Swapping side chains on a nanobody against a plasmid stabilization system protein

Our starting design is a nanobody that rests all three of its binding loops against a mostly helical face of a plasmid stabilization system protein from Pseudomonadota.

Target sequence: MGIVWTEEAIGDLEEILAYYYAEAGPATAQAVEERIVAEIMALTTFPERIRTSDRVPGARELVVRRLPYVVFVKGVPDGVVVLNVVHTARKFPE

Starting nanobody: QVQLQESGGGLVQPGGSLRLSCTASESGVRLLRAGWYRQISGKERELVARIRRFDGSTDYSDSVKGRFTITRDNTKNTVYLQMNSLKRGDTAVYYCNARIVSSGGLQNIWGQGTQVTVSS

A model of the two together, with the target as the first chain:
Amino acid sequence: MGIVWTEEAIGDLEEILAYYYAEAGPATAQAVEERIVAEIMALTTFPERIRTSDRVPGARELVVRRLPYVVFVKGVPDGVVVLNVVHTARKFPE
Amino acid sequence: QVQLQESGGGLVQPGGSLRLSCTASESGVRLLRAGWYRQISGKERELVARIRRFDGSTDYSDSVKGRFTITRDNTKNTVYLQMNSLKRGDTAVYYCNARIVSSGGLQNIWGQGTQVTVSS
Repeated sequence: MGIVWTEEAIGDLEEILAYYYAEAGPATAQAVEERIVAEIMALTTFPERIRTSDRVPGARELVVRRLPYVVFVKGVPDGVVVLNVVHTARKFPE
Repeated sequence: QVQLQESGGGLVQPGGSLRLSCTASESGVRLLRAGWYRQISGKERELVARIRRFDGSTDYSDSVKGRFTITRDNTKNTVYLQMNSLKRGDTAVYYCNARIVSSGGLQNIWGQGTQVTVSS
């Protein structure tokens, strides 16, 4: 039922924000943050949007709509754990 | 460049309350994770309370749970620590710490510290 963020996932989102802050400004960075977070939070309602990951055994993936990011999650009895948020072009895990 | 401005410390009797605030000095930055550490005389800094921007999650040390509450106002780049039921053992210098983002990237910044003294 709940969503827990690992320190790695939080750091990933911080780096994404830093990128957009520098390249596109605060308003765009905020919009990107809000969409990624909203897509992750919607998993409590629409868990079918995640699928088994071929890249990370035991994990599942959520492709963030209209942004080039994939979220890796792990299911737990009471919800999901967000493992990482990575750019779709990035080799992961590296 | 970016500085954290702390306020709200002082002298209070046991059982009293204080509210600390910590504000980032520039309008072009955002607080990502922020909180307070304290240094009790003769000891190392220890976490008191921390709050994260993305999920609003909080961490508290066991010694303050139920007595202290951390909150944030993202529109003012400010975090607050409400300290209730203060004890003599809470006497310390309280330091704000924040991870911030700006056009210059990510930074971890400490405030200058504010003294909290609980004494009758």

Every structure here, and every conclusion about binding, comes from computation rather than measurement. Residues are numbered sequentially along each chain, not by an antibody scheme.

In CDR1, the binder's Gly28 and Arg30 meet target Tyr21, while Arg33 forms salt bridges with target Glu7 and Glu14. In CDR2, Arg52 pairs with target Glu7, Arg53 pairs with target Glu33, and Phe54 lies against target Ile10, Leu13, Glu14, Leu17 and Glu33. CDR3 adds a salt bridge from Arg99 to target Glu14, with Val101 and Leu106 resting nearby. Each trial swaps binder residues in the best design so far and is compared with it.

1. We begin with Arg30→Phe and Ser103→Arg, and predicted affinity increases. In CDR1, Arg30 leaned on target Tyr21 and hydrogen-bonded to target Gln30. The phenyl ring gives up that bond but spreads across target Leu17, Tyr21, Pro26, Ala29 and Gln30, a largely nonpolar patch. Position 103, in CDR3, only grazes the target either way. The ring is the likelier contributor, though the swaps are not separated, and both are kept.

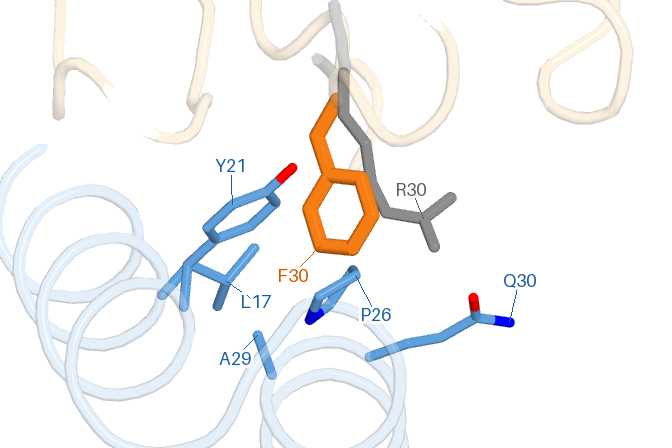
Arg30→Phe beside target Leu17, Tyr21, Pro26, Ala29 and Gln30, with the old side chain gray, the new one orange and the target's residues blue. Here and below, any dashes link polar atoms that lie close in one sampled model; a bond that most other predictions lack is treated as absent in the text.

2. Val29→Ile leaves predicted binding about the same. Either side chain at this CDR1 position merely brushes target Tyr21, so the extra carbon apparently has little to press against. Valine stays.

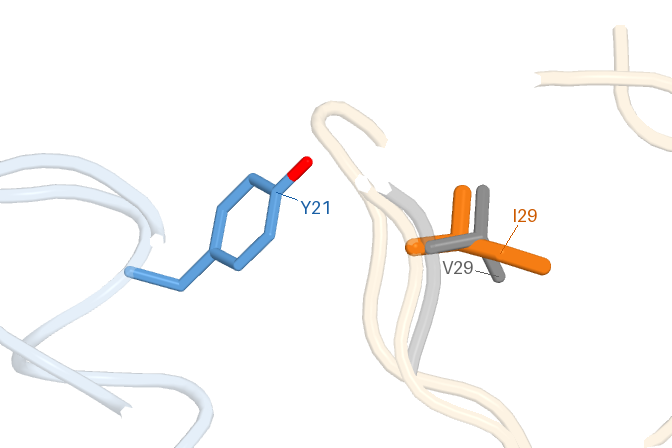
Val29→Ile near target Tyr21.

3. With Gly28→Val, Arg53→Asn and Leu106→Asn, the design comes out far behind in the prediction. Previously, the backbone of Gly28 hydrogen-bonded to target Tyr21, Arg53 paired with target Glu33, and Leu106 lay against target Glu14. The variant cannot be placed reliably, so its contacts are unknown. Losing the charge pair may matter, but we cannot single out any swap, and none is kept.

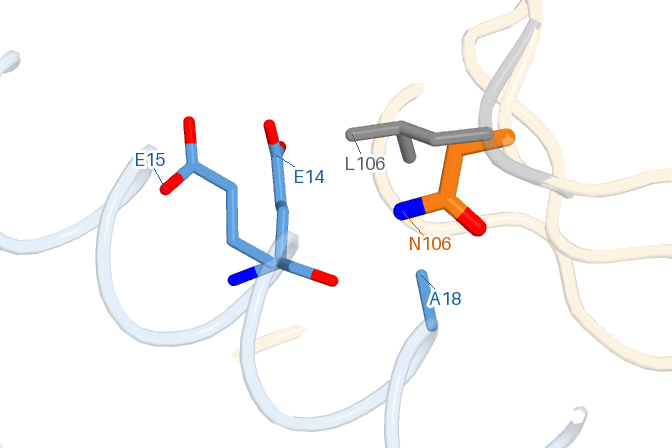
Leu106→Asn near target Glu14, Glu15 and Ala18, with the variant laid onto the earlier design's pose.

4. Phe30→Gln makes predicted binding much weaker. Of the patch the ring covered, glutamine reaches only target Tyr21, and the binder's Val101 also loses touch with target Leu17. A flexible, polar amide is probably a poor match for this nonpolar surface. We keep phenylalanine.

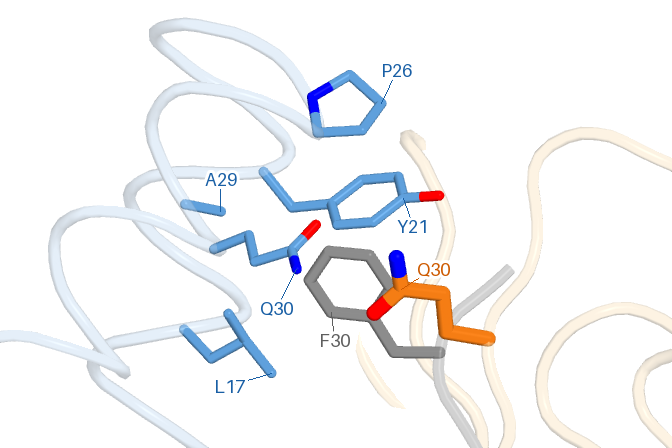
Phe30→Gln beside target Leu17, Tyr21, Pro26, Ala29 and Gln30.

5. Phe30→Tyr together with Asp55→Asn gives a far poorer predicted binder. Tyrosine gains hydrogen bonds to the target backbone at Pro26 and Gln30 but loses target Leu17, as does the binder's Val101. Binder Arg33 drops its salt bridge to target Glu14, while position 55 in CDR2 skims target Trp5 before and after. Accommodating the hydroxyl may shift the binder unfavorably, though the second swap could share the cost. Both are discarded.

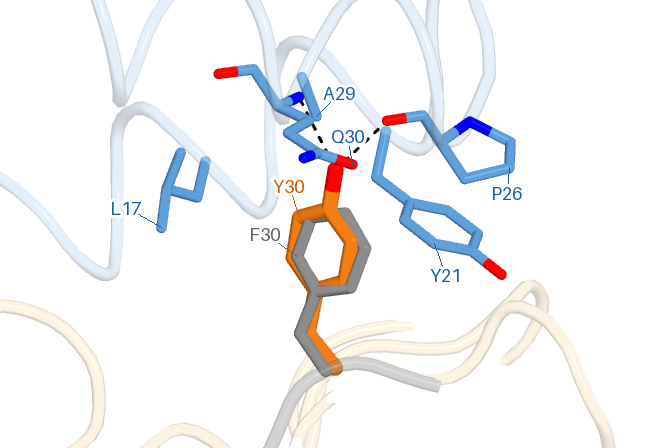
Phe30→Tyr beside target Leu17, Tyr21, Pro26, Ala29 and Gln30.

6. Next is Arg52→Ile, which strengthens predicted binding. The CDR2 arginine had a salt bridge with target Glu7 and rested on target Ile10; isoleucine keeps only the latter contact. Why should losing a salt bridge help? The binder's Arg33 already pairs with Glu7, so a second long, charged side chain may cost more in crowding and lost hydration than it returns. Isoleucine is carried forward.

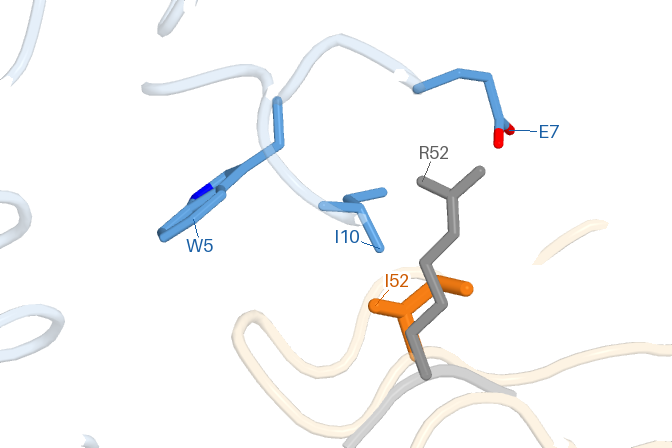
Arg52→Ile near target Trp5, Glu7 and Ile10.

7. When Leu32→Tyr, Arg33→His and Arg99→Phe are combined, predicted affinity decreases sharply. All three original residues met target Glu14, the arginines through salt bridges, and Arg33 also paired with target Glu7. No trustworthy pose emerges for the variant. Replacing two positive charges with rings plausibly leaves this acidic stretch without partners, but the individual effects are unknown. The set is dropped.

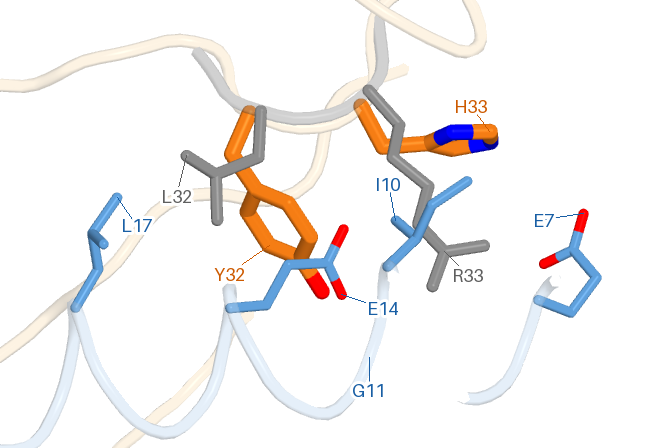
Arg33→His and Leu32→Tyr near target Glu7, Ile10, Glu14 and Leu17, with the variant laid onto the earlier design's pose.

8. Arg33→Asn on its own comes out behind in the prediction. Arginine bridged target Glu7 and Glu14 and lay against target Ile10. Asparagine offers just a hydrogen bond to Glu14, although the binder's Arg99 now also rests on that glutamate. The short, neutral side chain seems unable to replace arginine's reach and charge, particularly toward Glu7. Arg33 remains.

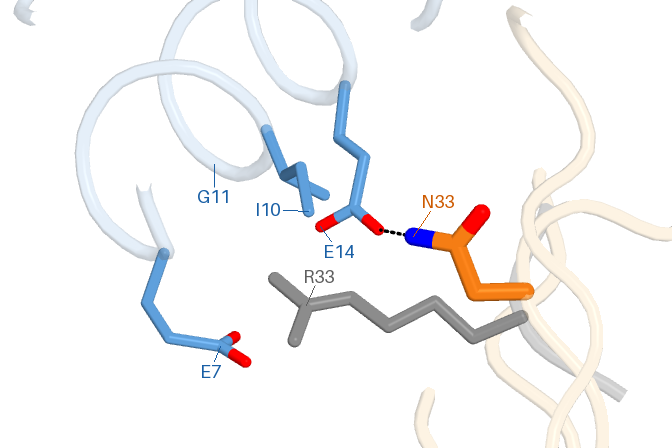
Arg33→Asn near target Glu7, Ile10, Gly11 and Glu14.

9. Ser102→His makes no appreciable difference to predicted affinity. Both residues sit at the fringe of the interface in CDR3, scarcely reaching target Tyr21. The binder's Phe30 loses contact with target Leu17, at no evident cost. Serine is retained.

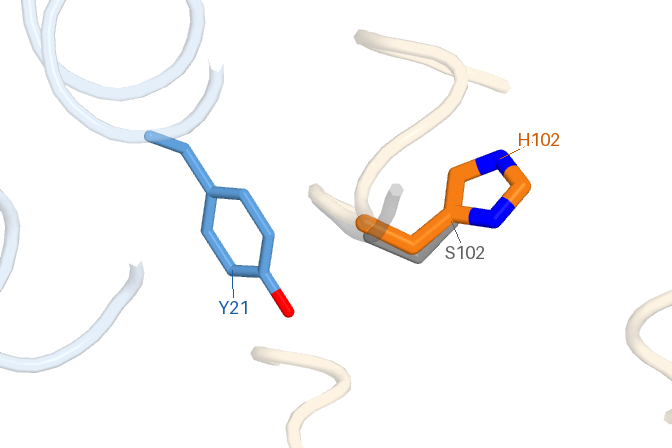
Ser102→His near target Tyr21.

10. With Phe30→Asp, Leu32→Phe and Ile52→Pro, predicted binding is far weaker. Asp30 hydrogen-bonds to target Tyr21 but leaves the rest of the nonpolar patch and brings its negative charge close to target Glu33. Phe32 extends beyond target Glu14 to Ile10, Leu13 and Leu17, while Pro52 lets go of Ile10. The binder also loses the Gly28 hydrogen bond and the Arg33 bridge to Glu14, and makes a few new contacts elsewhere. Charge repulsion is a reasonable suspect, though it is not isolated. We keep none of these.

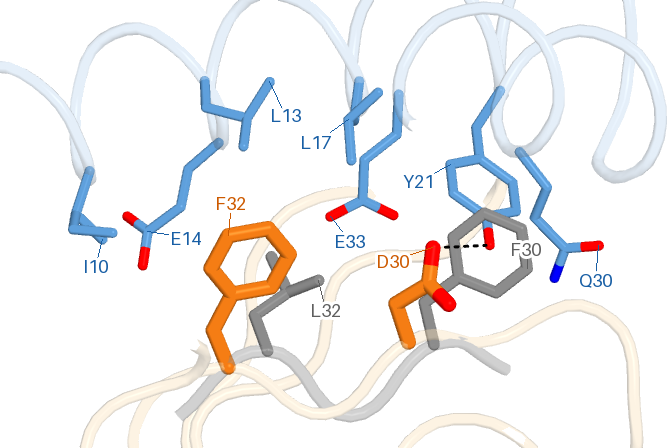
Phe30→Asp and Leu32→Phe near target Ile10, Leu13, Glu14, Leu17, Tyr21, Gln30 and Glu33.

11. Arg99→Phe with Ser102→Arg is a poorer predicted binder. Phenylalanine hardly reaches target Glu14, where arginine made a salt bridge, and position 102 stays at the edge of target Tyr21. Gains elsewhere, including a bridge from binder Arg50 to target Glu7, do not compensate. The lost charge at 99 is the likelier cause, and neither swap is adopted.

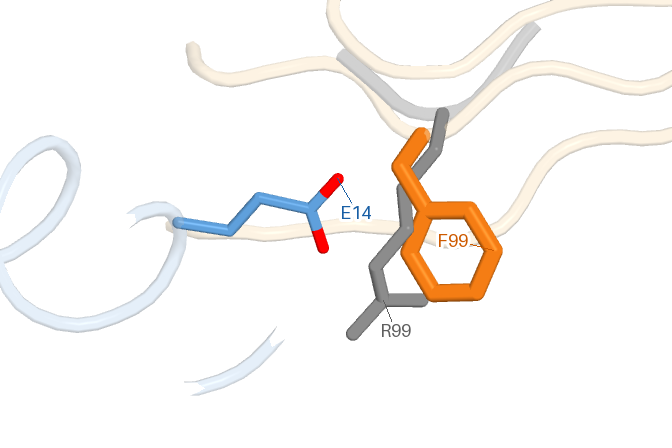
Arg99→Phe near target Glu14.

12. Phe54→Lys brings a large decrease in predicted affinity. The CDR2 ring sat among target Ile10, Leu13, Glu14, Leu17 and Glu33. Lysine only grazes Glu33, and the binder's Asp55 comes away from target Trp5. Despite the glutamates nearby, this site appears to need hydrophobic bulk more than a positive charge. Phenylalanine stays.

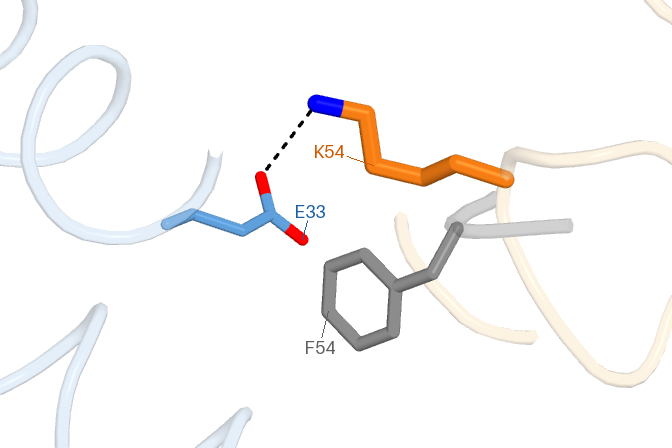
Phe54→Lys near target Glu33, with the old binder laid onto the new pose.

13. After Phe30→Pro, predicted binding is essentially unchanged. Proline touches only target Tyr21, just as glutamine did, so the contacts do not explain their different outcomes. Perhaps a nonpolar residue that stiffens the loop makes up for the smaller footprint. The best design so far keeps Phe30.

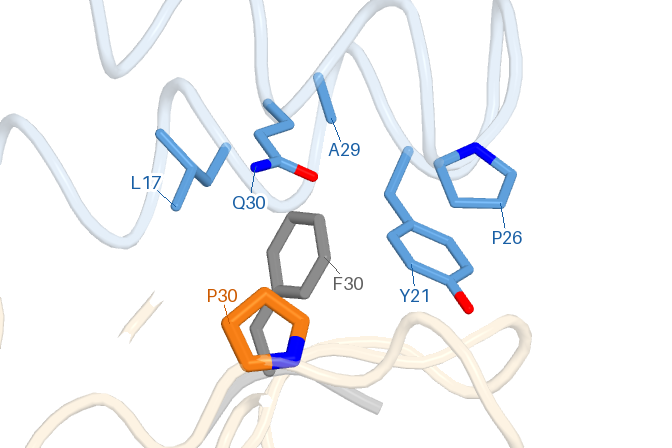
Phe30→Pro beside target Leu17, Tyr21, Pro26, Ala29 and Gln30.

14. Gly28→Ala, Ile52→Gly and Arg99→Lys together come out ahead in the prediction. Alanine preserves the backbone hydrogen bond to target Tyr21, and glycine gives up target Ile10. Lysine keeps the salt bridge to target Glu14 and also lies against that residue, while the binder's Arg33 releases Glu14 and holds on to target Glu7. A steadier CDR1 or a better fit of the charges could be responsible, but no swap can take the credit alone. All three are carried forward.

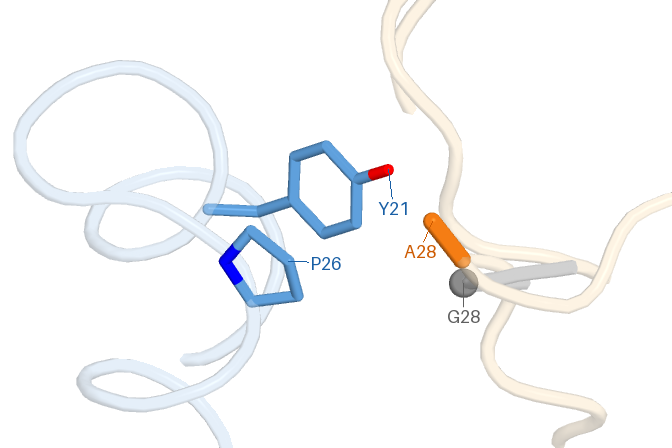
Gly28→Ala near target Tyr21 and Pro26.

15. Predicted affinity holds level with Asn108→Lys. Neither residue at this CDR3 position makes lasting contact with the target, so the added charge presumably finds no partner. Asparagine is retained.

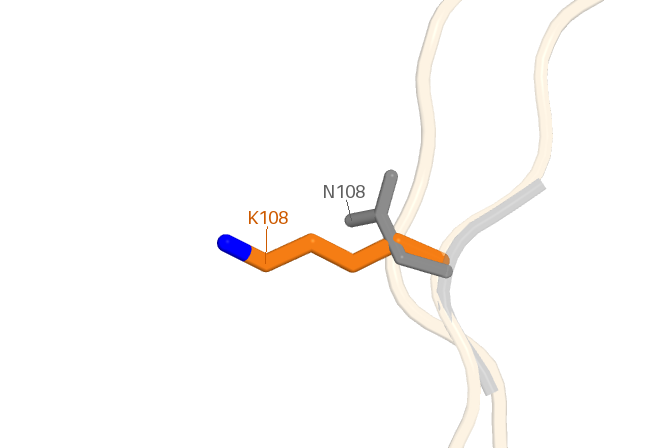
Asn108→Lys, with no target residue close enough to be drawn.

16. Leu106→Thr yields a comparable predicted binder. Leucine lay along target Glu14, Glu15 and Ala18, whereas threonine just brushes Ala18, and the binder's Val101 slips off target Leu17. These contacts evidently contribute little, perhaps because much of the surface under leucine is polar. Leu106 stays.

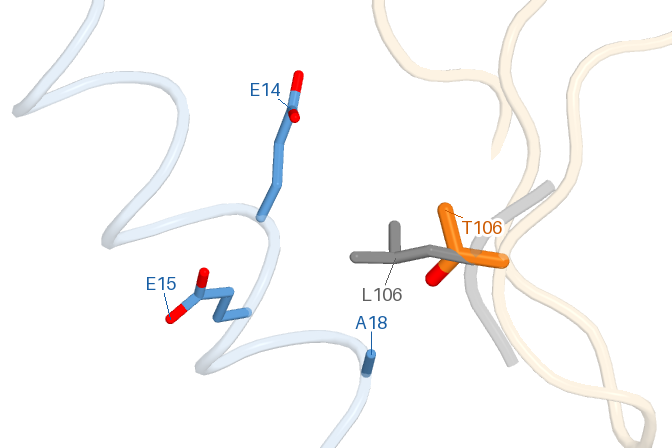
Leu106→Thr near target Glu14, Glu15 and Ala18.

17. With Phe30→Trp, predicted affinity decreases. The larger ring still covers target Tyr21, Pro26, Ala29 and Gln30, and binder Arg103 settles onto Tyr21, but target Leu17 loses both position 30 and the binder's Val101. Since proline also missed Leu17 without penalty, excess bulk may be the better explanation. The swap is not kept.

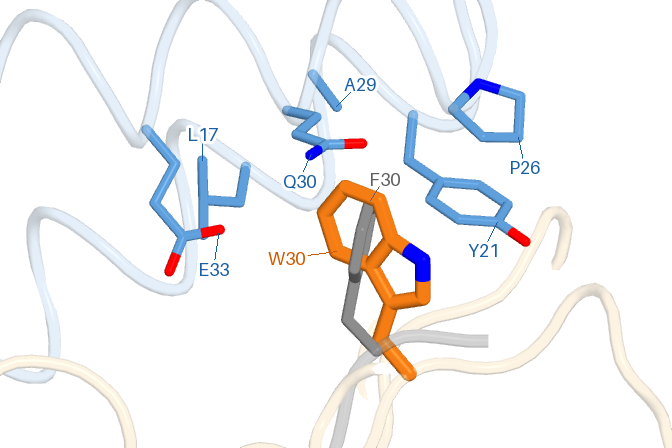
Phe30→Trp beside target Leu17, Tyr21, Pro26, Ala29, Gln30 and Glu33.

18. Arg53→Tyr, Lys99→Val and Leu106→Lys make predicted binding weaker. The salt bridges from 53 to target Glu33 and from 99 to target Glu14 both disappear. Lys106 forms new ones with target Glu14 and Glu15, and binder Arg33 regains Glu14, while the binder's Phe30 and Phe54 lose target Ala29 and Trp5 respectively. Where a charge sits seems to matter, although the effects are entangled. All three are set aside.

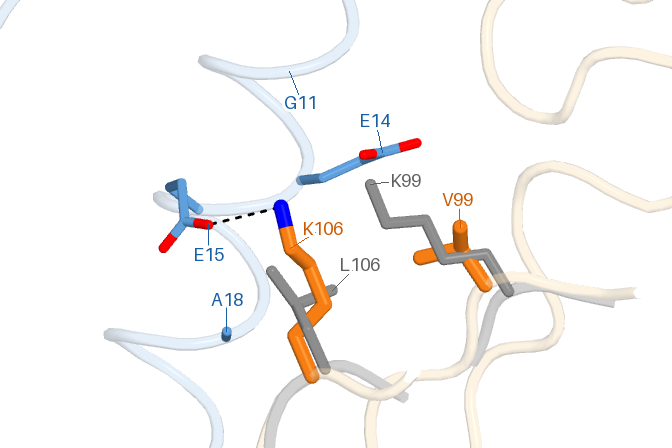
Leu106→Lys and Lys99→Val near target Gly11, Glu14, Glu15 and Ala18.

19. The combination of Gly56→Asp, Ile100→Leu and Gln107→Arg falls behind in the prediction. None of these positions, the first in CDR2 and the others in CDR3, touches the target consistently before or after. Contacts therefore offer no explanation, though loop shape might. The swaps are discarded.

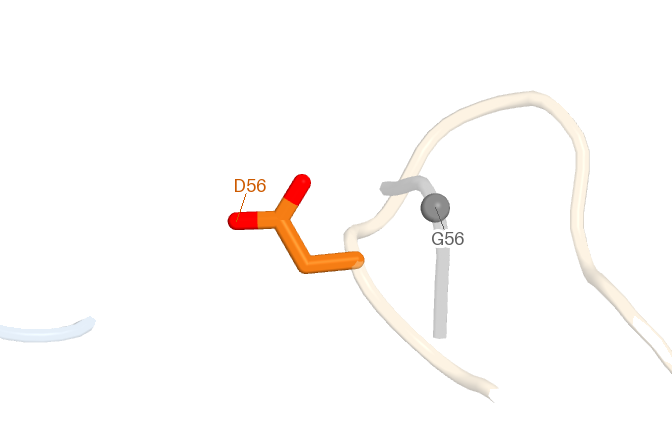
Gly56→Asp, with no target residue close enough to be drawn.

The best design overall is the one from trial 14, carrying Gly28→Ala, Arg30→Phe, Arg52→Gly, Arg99→Lys and Ser103→Arg. Its interface is modelled with confidence, and its predicted binding is far stronger than that of the starting design.

Final nanobody: QVQLQESGGGLVQPGGSLRLSCTASESAVFLLRAGWYRQISGKERELVARIGRFDGSTDYSDSVKGRFTITRDNTKNTVYLQMNSLKRGDTAVYYCNAKIVSRGGLQNIWGQGTQVTVSS

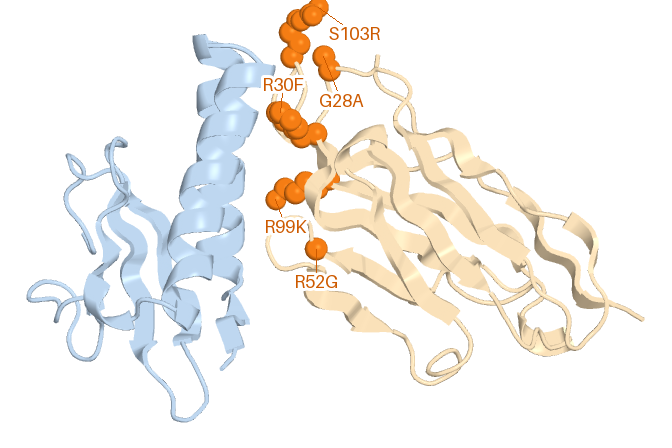
The whole final complex, with the target pale blue, the binder pale orange and the side chains that differ from the start shown as orange spheres.

So what does this target want? The predictions favor hydrophobic contact at two sites. Binder Phe54 covers the surface around target Ile10 and Leu13, where lysine is very costly. Binder position 30 faces the patch around target Tyr21 and suits phenylalanine, with proline doing about as well. Glutamine and tryptophan fare worse there, as do combinations containing tyrosine or aspartate.

Around these sites, the predictions favor positive charges in particular places: binder Arg33 for target Glu7, lysine or arginine at 99 for target Glu14, and probably Arg53 for target Glu33. The evidence for 53 and 99 comes only from combined swaps. Position 52 does better without its arginine, and a small residue at 28 keeps the backbone hydrogen bond to target Tyr21. The single swaps at 29, 102, 106 and 108 change little.

The things to avoid, according to the predictions, are polar side chains on the two hydrophobic sites, an oversized ring at 30, and removing the charges that face the target's glutamates at 33, 53 and 99.